The target is a type II toxin-antitoxin system RelE/ParE family toxin from Microbacteriaceae.

Target sequence: MIQTFAENDTERVWQRVHVRKFGPDLQRIANRKLLILDAAETINDLRVPPGNRLEQLQGNRKDQHSIRVNDQWRICFTWTPAGPIDVEITDYH

Starting nanobody sequence: QLQLVESGGGLVQAGGSMRLSCAASRNFNTLYIGWHRQAPGKQRELVAKIFLGRYYYADSVKGRFTISRDNTKNTVYLQMNSLKVEDTAVYYCAAIDADEDGTYWGQGTQVTVSS

Structure prediction before any mutation:
């Protein structure tokens, strides 16, 4: 279950509140991915569907993971035993 | 487009039982299906879900509520027993089709538990 968000706009997408800087298609797809993230009991649950393209980040961010929203956007988070924290919709380019 | 329609809500006395239904407009490759609720002045919260074939219940409803699915009717149910005043909320059904973008939400059904 999602514990915290790193920014207000991501939390607004989770609550299904309109976010001006995101287009409607991005918000719809991101909300779907956030629901999958909230539903996951282990990190490996996020490998399904494979379009999530679950990745562990590198370097000083190695405690973080991401799942794909589209070609431009990913959701980044830190996985903890209580669930994901610091959840953020992030521009990957 | 997949549509979800909730039904079965209404007024019930504390200690009573009620069964909610969520009818899907078509068959779909179900990744997620679940019940959420929103009480007045509160954020929407998860009640029960089926995700990757696993069942989850919120602590506040565990042992009292049961989620089930009838694949022949494209319908998911929430059986609510031993109802409490605190269970008063609008109940929403949500689904993720593995083959499509987005989450589908119903319009909700009101459940009111009187003491």
């Amino acid at each position: 279950m999602i514990q915290t968000f790193a920014e207000n706009d991501t939390e607004r997408v989770w609550q299904r509140v309109h976010v001006r800087k995101f287009g409607p298609d991005l918000q719809r797809i991101a909300n779907r991915k956030l629901l999958i993230l909230d539903a996951a009991e282990t990190i490996n649950d996020l490998r399904v569907p494979p379009g999530n393209r679950l990745e562990q980040l590198q370097g000083n961010r190695k405690d973080q993971h991401s799942i794909r929203v589209n070609d431009q956007w990913r959701i980044c988070f830190t996985w903890t035993p209580a669930g994901p924290i610091d959840v953020e919709i992030t521009d990957y380019h | 487009q997949l549509q979800l329609v909730e039904s079965g809500g209404g007024l019930v006395q504390a200690g009573g039982s009620m069964r909610l239904s969520c009818a899907a407009s078509r068959n779909f490759n179900t990744l997620y299906i679940g019940w959420h609720r929103q009480a007045p002045g509160k954020q929407r919260e998860l009640v029960a879900k089926i995700f990757l074939g696993r069942y989850y219940y919120a602590d506040s409803v565990k042992g009292r509520f049961t989620i089930s699915r009838d694949n022949t009717k494209n319908t998911v149910y929430l059986q609510m027993n031993s109802l409490k005043v605190e269970d008063t909320a609008v109940y929403y059904c949500a689904a993720i089709d593995a083959d499509e973008d987005g989450t589908y939400w119903g319009q909700g059904t009101q459940v009111t538990v009187s003491s």

All structures and changes in binding described here are computed predictions, not laboratory measurements.

## Variant 1: position 103

The starting nanobody has no reliable placement on the target, so its contacts are unknown. What does changing threonine 103 to alanine, in its CDR3 loop, do?

Predicted binding is far stronger, and this variant becomes the baseline. Ala103 rests against the target's Arg32, probably in a space too tight for threonine's branched side chain.

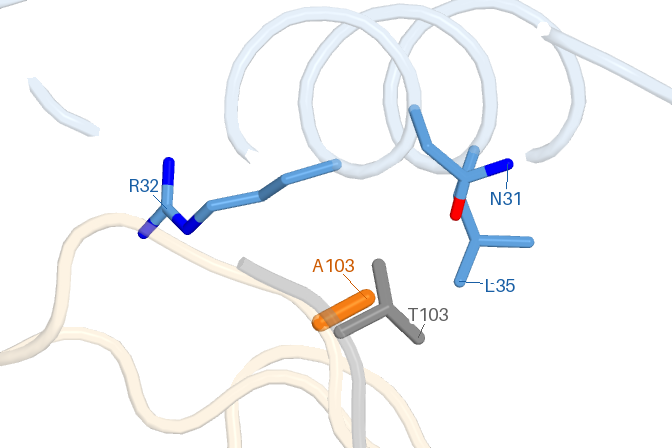
Threonine 103 to alanine, with the old side chain in gray, the new one in orange, and target residues Asn31, Arg32 and Leu35 in blue. Only one of the repeated predictions is pictured each time, with dashes for its possible hydrogen bonds; only those that persist from model to model count as bonds in the text.

## Variant 2: positions 51, 96 and 103

The binder's Phe51, in CDR2, touches target Ala39 and Ala40. In CDR3, Ile96 lies against target Arg32, Leu35 and Ile36, and Ala103 against Arg32. What follows from combining phenylalanine 51 to tyrosine, isoleucine 96 to leucine and alanine 103 to leucine?

The predicted effect is strongly negative, and no dependable complex forms. The added hydroxyl or the bulk at 103 could be responsible, but this variant cannot separate the substitutions.

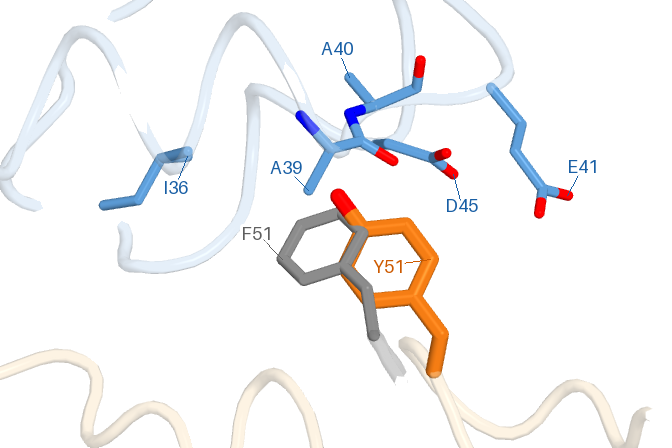
Phenylalanine 51 to tyrosine, near target Ile36, Ala39 and Ala40.

## Variant 3: position 96

Binder Ile96 meets Arg32, Leu35 and Ile36 on a target helix. How does isoleucine 96 to methionine fare?

The variant is much less likely to bind, by the model. Methionine keeps the contacts with Leu35 and Ile36 but loses Arg32, suggesting that a flexible, unbranched chain fills this site poorly.

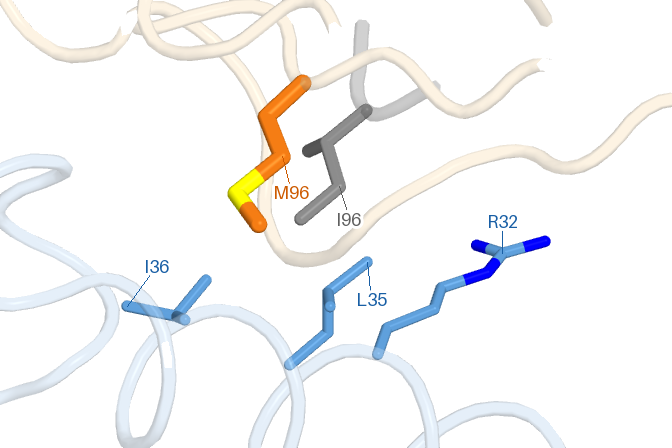
Isoleucine 96 to methionine, beside target Arg32, Leu35 and Ile36.

## Variant 4: position 103

The methyl group of binder Ala103 sits by target Arg32. What is the effect of alanine 103 to tryptophan?

It is predicted to be highly deleterious, leaving the nanobody without a clear docking position. The large indole ring probably has no room beside the helix.

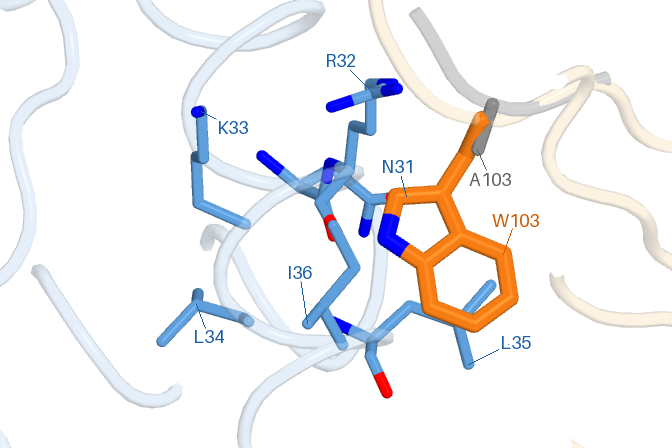
Alanine 103 to tryptophan, overlaid on the baseline's pose, with target residues Asn31 through Ile36.

## Variant 5: position 98

Ala98, in CDR3, only grazes target Arg32. Does alanine 98 to tyrosine make a difference?

The substitution is predicted to be neutral and is not kept. Tyrosine reaches Val48 and Pro49 in a target loop, and the contacts do not explain why this brings no gain.

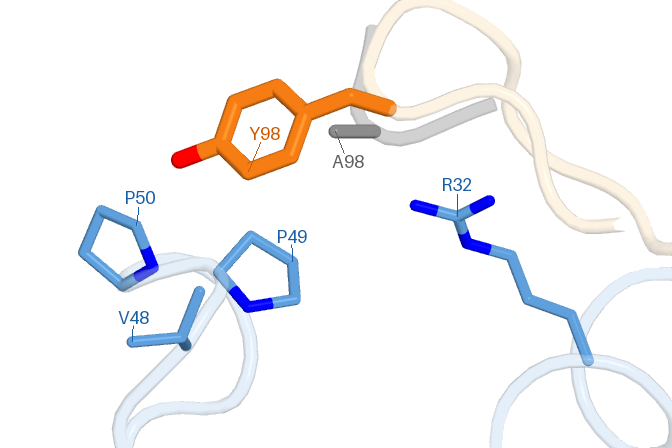
Alanine 98 to tyrosine, with target Arg32, Val48 and Pro49.

## Variant 6: position 96

With binder Ile96 against target Arg32, Leu35 and Ile36, what does isoleucine 96 to leucine do alone?

Predicted binding is about the same, and the baseline keeps isoleucine. Leucine touches the same residues, so either branched hydrophobic chain seems to fit. This substitution by itself does not account for variant 2.

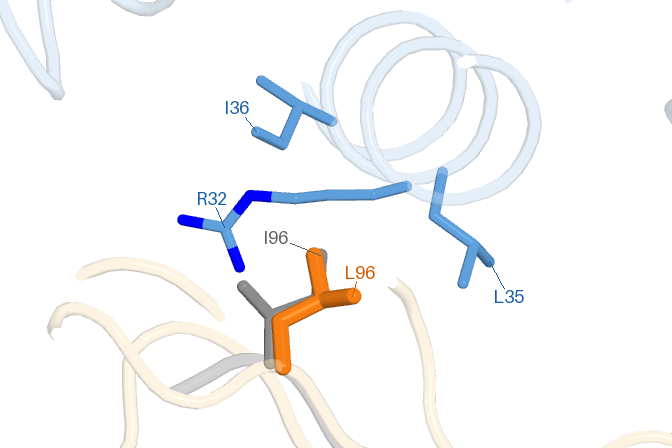
Isoleucine 96 to leucine, beside target Arg32, Leu35 and Ile36.

## Variant 7: positions 32, 51 and 102

The binder's Tyr32, in CDR1, contacts target Leu35 and Ala39. Its Phe51 contacts target Ala39 and Ala40, and its Gly102 brushes target Arg28 and Arg32. How do tyrosine 32 to phenylalanine, phenylalanine 51 to leucine and glycine 102 to glutamate act together?

Predicted binding is far weaker, and the placement becomes uncertain. The lost hydroxyl, the lost ring and the new charge are all possible causes.

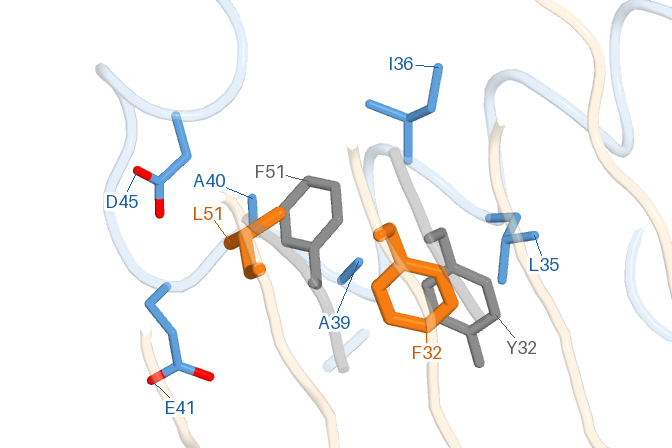
Phenylalanine 51 to leucine and tyrosine 32 to phenylalanine, near target Leu35, Ala39 and Ala40.

## Variant 8: position 96

Binder Ile96 covers parts of target Arg32, Leu35 and Ile36. What comes of isoleucine 96 to glutamine?

The predicted effect is sharply negative, with no credible bound arrangement. A polar amide would likely shed water here without finding hydrogen-bond partners on the hydrophobic patch.

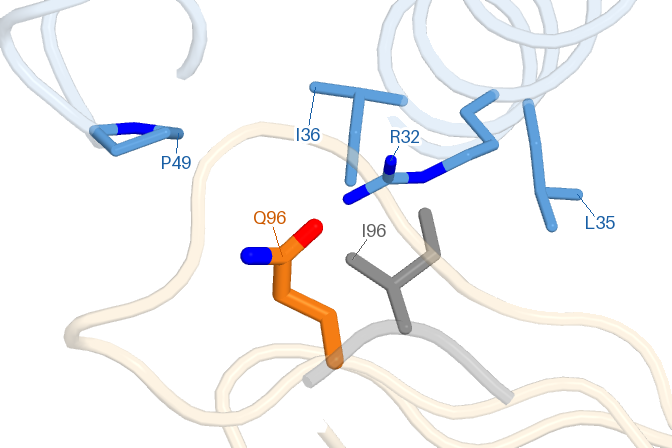
Isoleucine 96 to glutamine, with target Arg32, Leu35, Ile36 and Pro49.

## Variant 9: position 51

The ring of binder Phe51 lies over target Ala39 and Ala40. How does phenylalanine 51 to valine compare?

By the model, this variant is far less likely to bind, and it finds no settled position. Valine is hydrophobic too, but is probably too short to cover a surface made of small alanines.

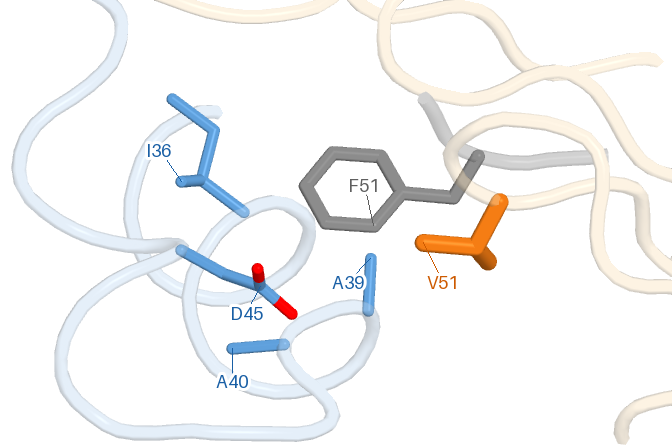
Phenylalanine 51 to valine, near target Ile36, Ala39 and Ala40.

## Variant 10: position 101

Asp101, in CDR3, lightly contacts target Arg28, Ile29 and Arg32. What happens with aspartate 101 to tyrosine?

Predicted binding is weaker. Tyrosine only skims the arginines and no longer reaches Ile29. Aspartate's negative charge may suit this positive region even without a steady salt bridge.

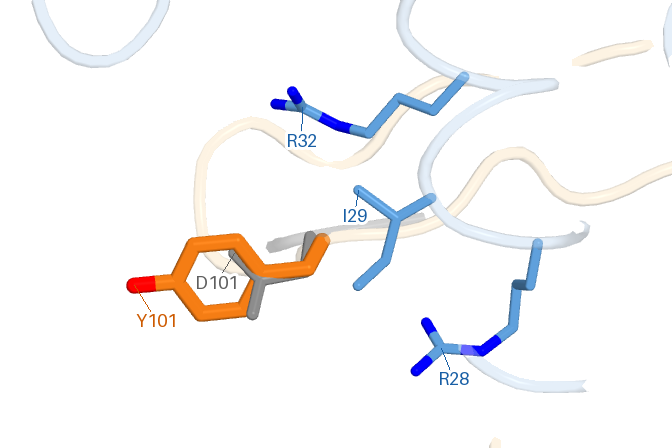
Aspartate 101 to tyrosine, with target Arg28, Ile29 and Arg32.

## Variant 11: positions 33, 49 and 96

Binder Ile33 makes no lasting target contact. Lys49, in CDR2, hydrogen-bonds to the backbone of target Asp38 and Ala39 and leans on Ala39, while binder Ile96 meets target Arg32, Leu35 and Ile36. What results from isoleucine 33 to leucine, lysine 49 to valine and isoleucine 96 to leucine?

The predicted effect is strongly positive, and all three enter the baseline. Neither Leu33 nor Val49 steadily touches the target, and Leu96 keeps isoleucine's partners. Elsewhere, binder Leu31 gains contact with target Pro49, and binder Phe51 with target Ile36. The loops may settle into a fit that outweighs the lost hydrogen bonds, though no single substitution can be credited.

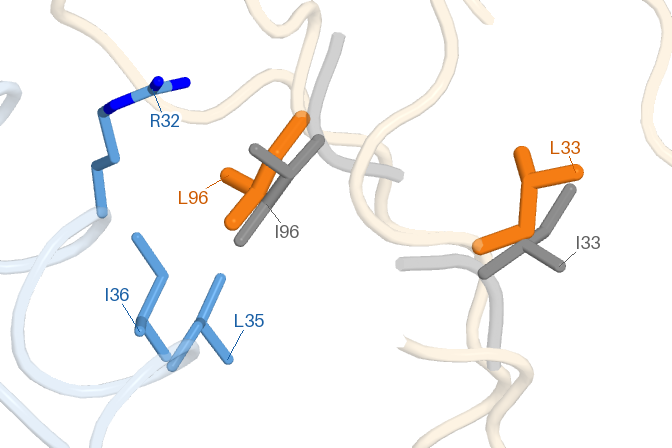
Isoleucine 96 to leucine and isoleucine 33 to leucine, with target Arg32, Leu35 and Ile36.

## Variant 12: position 103

In this baseline, binder Ala103 touches both Asn31 and Arg32 of the target. How does alanine 103 to leucine fare alone?

It is predicted to be severely deleterious, and the complex loses its defined geometry. As with threonine and tryptophan, the likely problem is size.

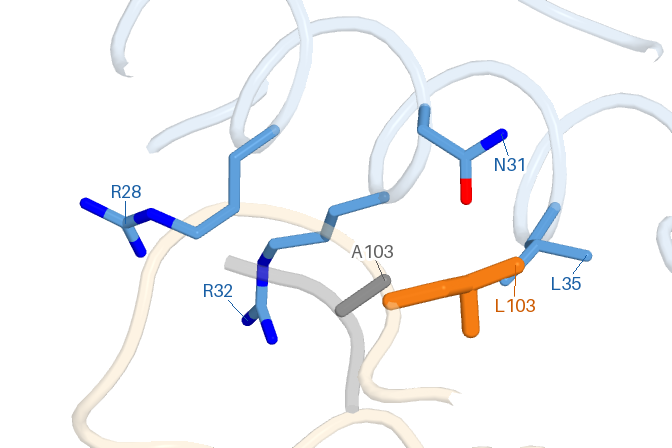
Alanine 103 to leucine, superimposed on the baseline's pose, near target Asn31, Arg32 and Leu35.

## Variant 13: positions 32, 54 and 103

Arg54, in CDR2, lies against target Glu41 and forms salt bridges with Glu41 and Asp45. Binder Tyr32 touches target Leu35 and Ala39, and binder Ala103 touches target Asn31 and Arg32. What do tyrosine 32 to phenylalanine, arginine 54 to histidine and alanine 103 to arginine do together?

Predicted binding is much weaker, with no trustworthy placement. Crowding at 103 might suffice, and the shorter, mostly neutral histidine would probably give up the salt bridges, but neither effect is isolated.

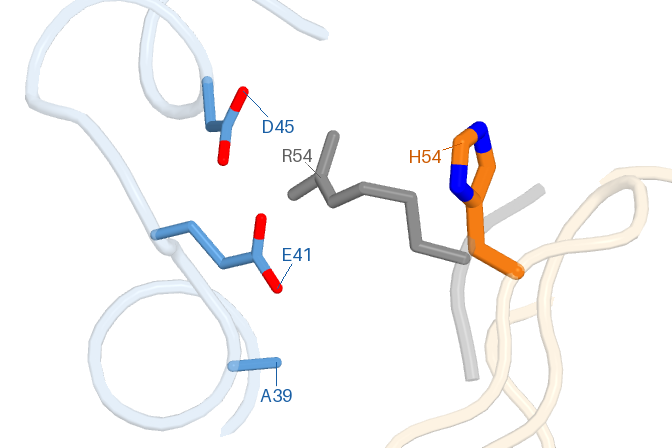
Arginine 54 to histidine, overlaid on the baseline's pose, with target Ala39, Glu41 and Asp45.

## Variant 14: position 102

Binder Gly102 makes glancing contact with target Arg28 and Arg32. What is the effect of glycine 102 to glutamate?

The variant is far less likely to bind, by the model. Glutamate rests on Arg28 and forms a salt bridge with it, but binder Leu31 and Arg54 lose their packing against target Pro49 and Glu41, respectively. Binder Trp105 also loses its hydrogen bond to target Asn31. A side chain here may reshape the loop and shift the whole nanobody.

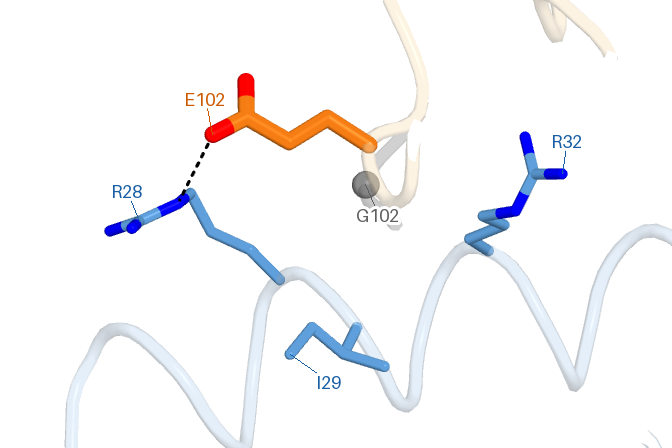
Glycine 102 to glutamate, beside target Arg28, Ile29 and Arg32.

## Variant 15: position 52

Leu52, in CDR2, sits against target Asp45 and Val48. Where does leucine 52 to arginine lead?

The predicted effect is negative. Arginine still touches Val48 and hydrogen-bonds to the Asp45 backbone, but binder Arg54 stops packing against target Glu41. A second positive side chain may disturb the one already serving this acidic patch.

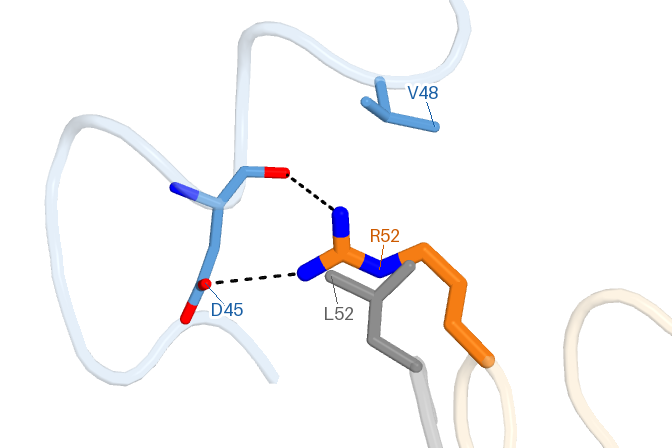
Leucine 52 to arginine, with target Asp45 and Val48.

## Variant 16: position 98

Binder Ala98 still has only marginal contact with target Arg32. What does alanine 98 to tyrosine do on the present baseline?

It is predicted to be beneficial and is carried forward. Tyr98 again lies on target Val48 and Pro49, and now its backbone hydrogen-bonds to Arg32. The binder's framework Arg44 also gains contact with target Arg16. Since the same substitution is neutral in variant 5, the changes from variant 11 may position the loop to make use of it.

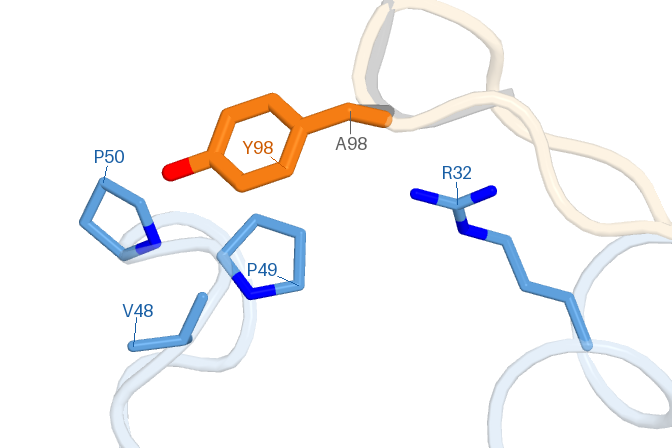
Alanine 98 to tyrosine, near target Arg32, Val48, Pro49 and Pro50.

## Variant 17: positions 32, 102 and 103

The binder's Tyr32 contacts target Leu35 and Ala39, its Gly102 grazes target Arg28 and Arg32, and its Ala103 rests on that same Arg32. How do tyrosine 32 to phenylalanine, glycine 102 to serine and alanine 103 to leucine fare?

Predicted binding is far weaker, and no clear complex emerges. Leu103 is a plausible cause given variant 12, while the separate effects of the other two remain unknown.

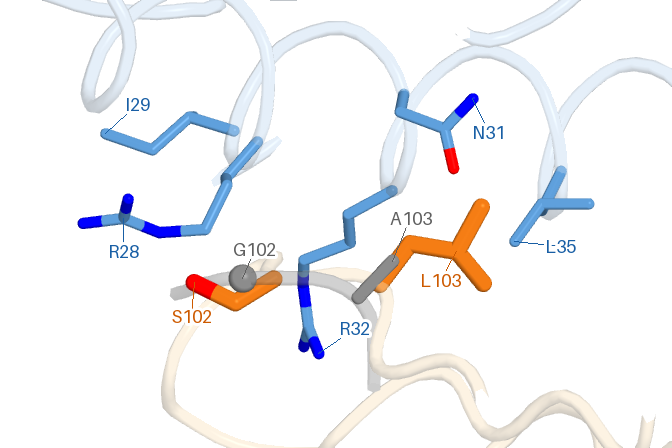
Alanine 103 to leucine and glycine 102 to serine, placed on the baseline's pose, with target Arg28, Asn31 and Arg32.

## Variant 18: position 97

Asp97, in CDR3, hydrogen-bonds through its backbone to target Arg32. What follows from aspartate 97 to proline?

The substitution is predicted to be neutral, so the baseline stands. Proline keeps the bond, and the backbone of binder Gly102 gains one to Arg32. The contact at 97 probably uses the carbonyl oxygen, which proline retains.

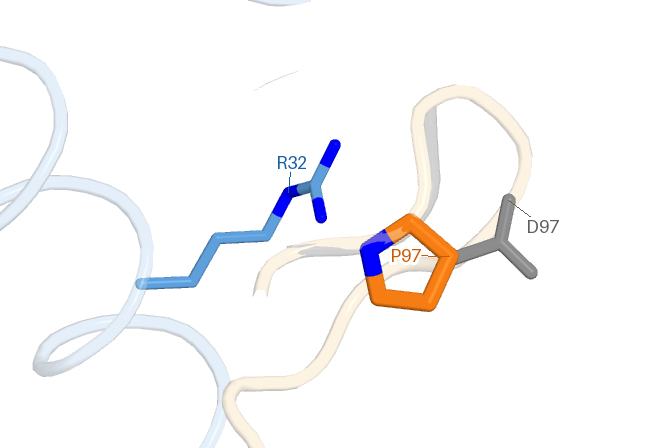
Aspartate 97 to proline, beside target Arg32.

## What the target favors

The best design overall is variant 16, whose predicted binding is far stronger than the starting nanobody's. It carries isoleucine 33 to leucine, lysine 49 to valine, isoleucine 96 to leucine, alanine 98 to tyrosine and threonine 103 to alanine.

Final sequence: QLQLVESGGGLVQAGGSMRLSCAASRNFNTLYLGWHRQAPGKQRELVAVIFLGRYYYADSVKGRFTISRDNTKNTVYLQMNSLKVEDTAVYYCAALDYDEDGAYWGQGTQVTVSS

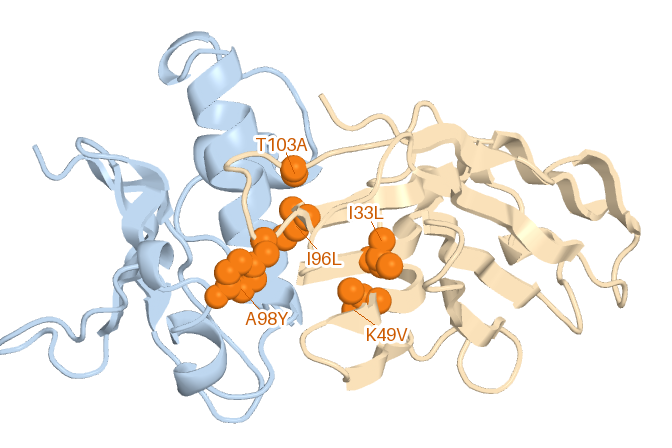
The final complex, with the target in pale blue, the binder in pale orange, and side chains that differ from the start as orange spheres.

The predictions favor a close fit along the target helix from Arg28 to Ala39. On the binder, that means alanine at 103, glycine at 102, leucine or isoleucine at 96, and phenylalanine's ring at 51, with the CDR3 backbone hydrogen-bonding to target Arg32. With Leu33, Val49 and Leu96 in place as a group, they also favor tyrosine at 98, reaching target Val48 and Pro49.

Around this core, the favored design keeps Leu52, the acidic Asp101 near the target's arginines, and Arg54 opposite target Glu41 and Asp45. Binder Tyr32 and framework residues such as Arg44 and Trp105 also make contacts, though like Arg54 they are never tested alone.

The predictions argue against larger side chains at 103, methionine or glutamine at 96, valine at 51 and tyrosine at 101. They also disfavor glutamate at 102 and arginine at 52, where a new polar bond comes with lost packing elsewhere.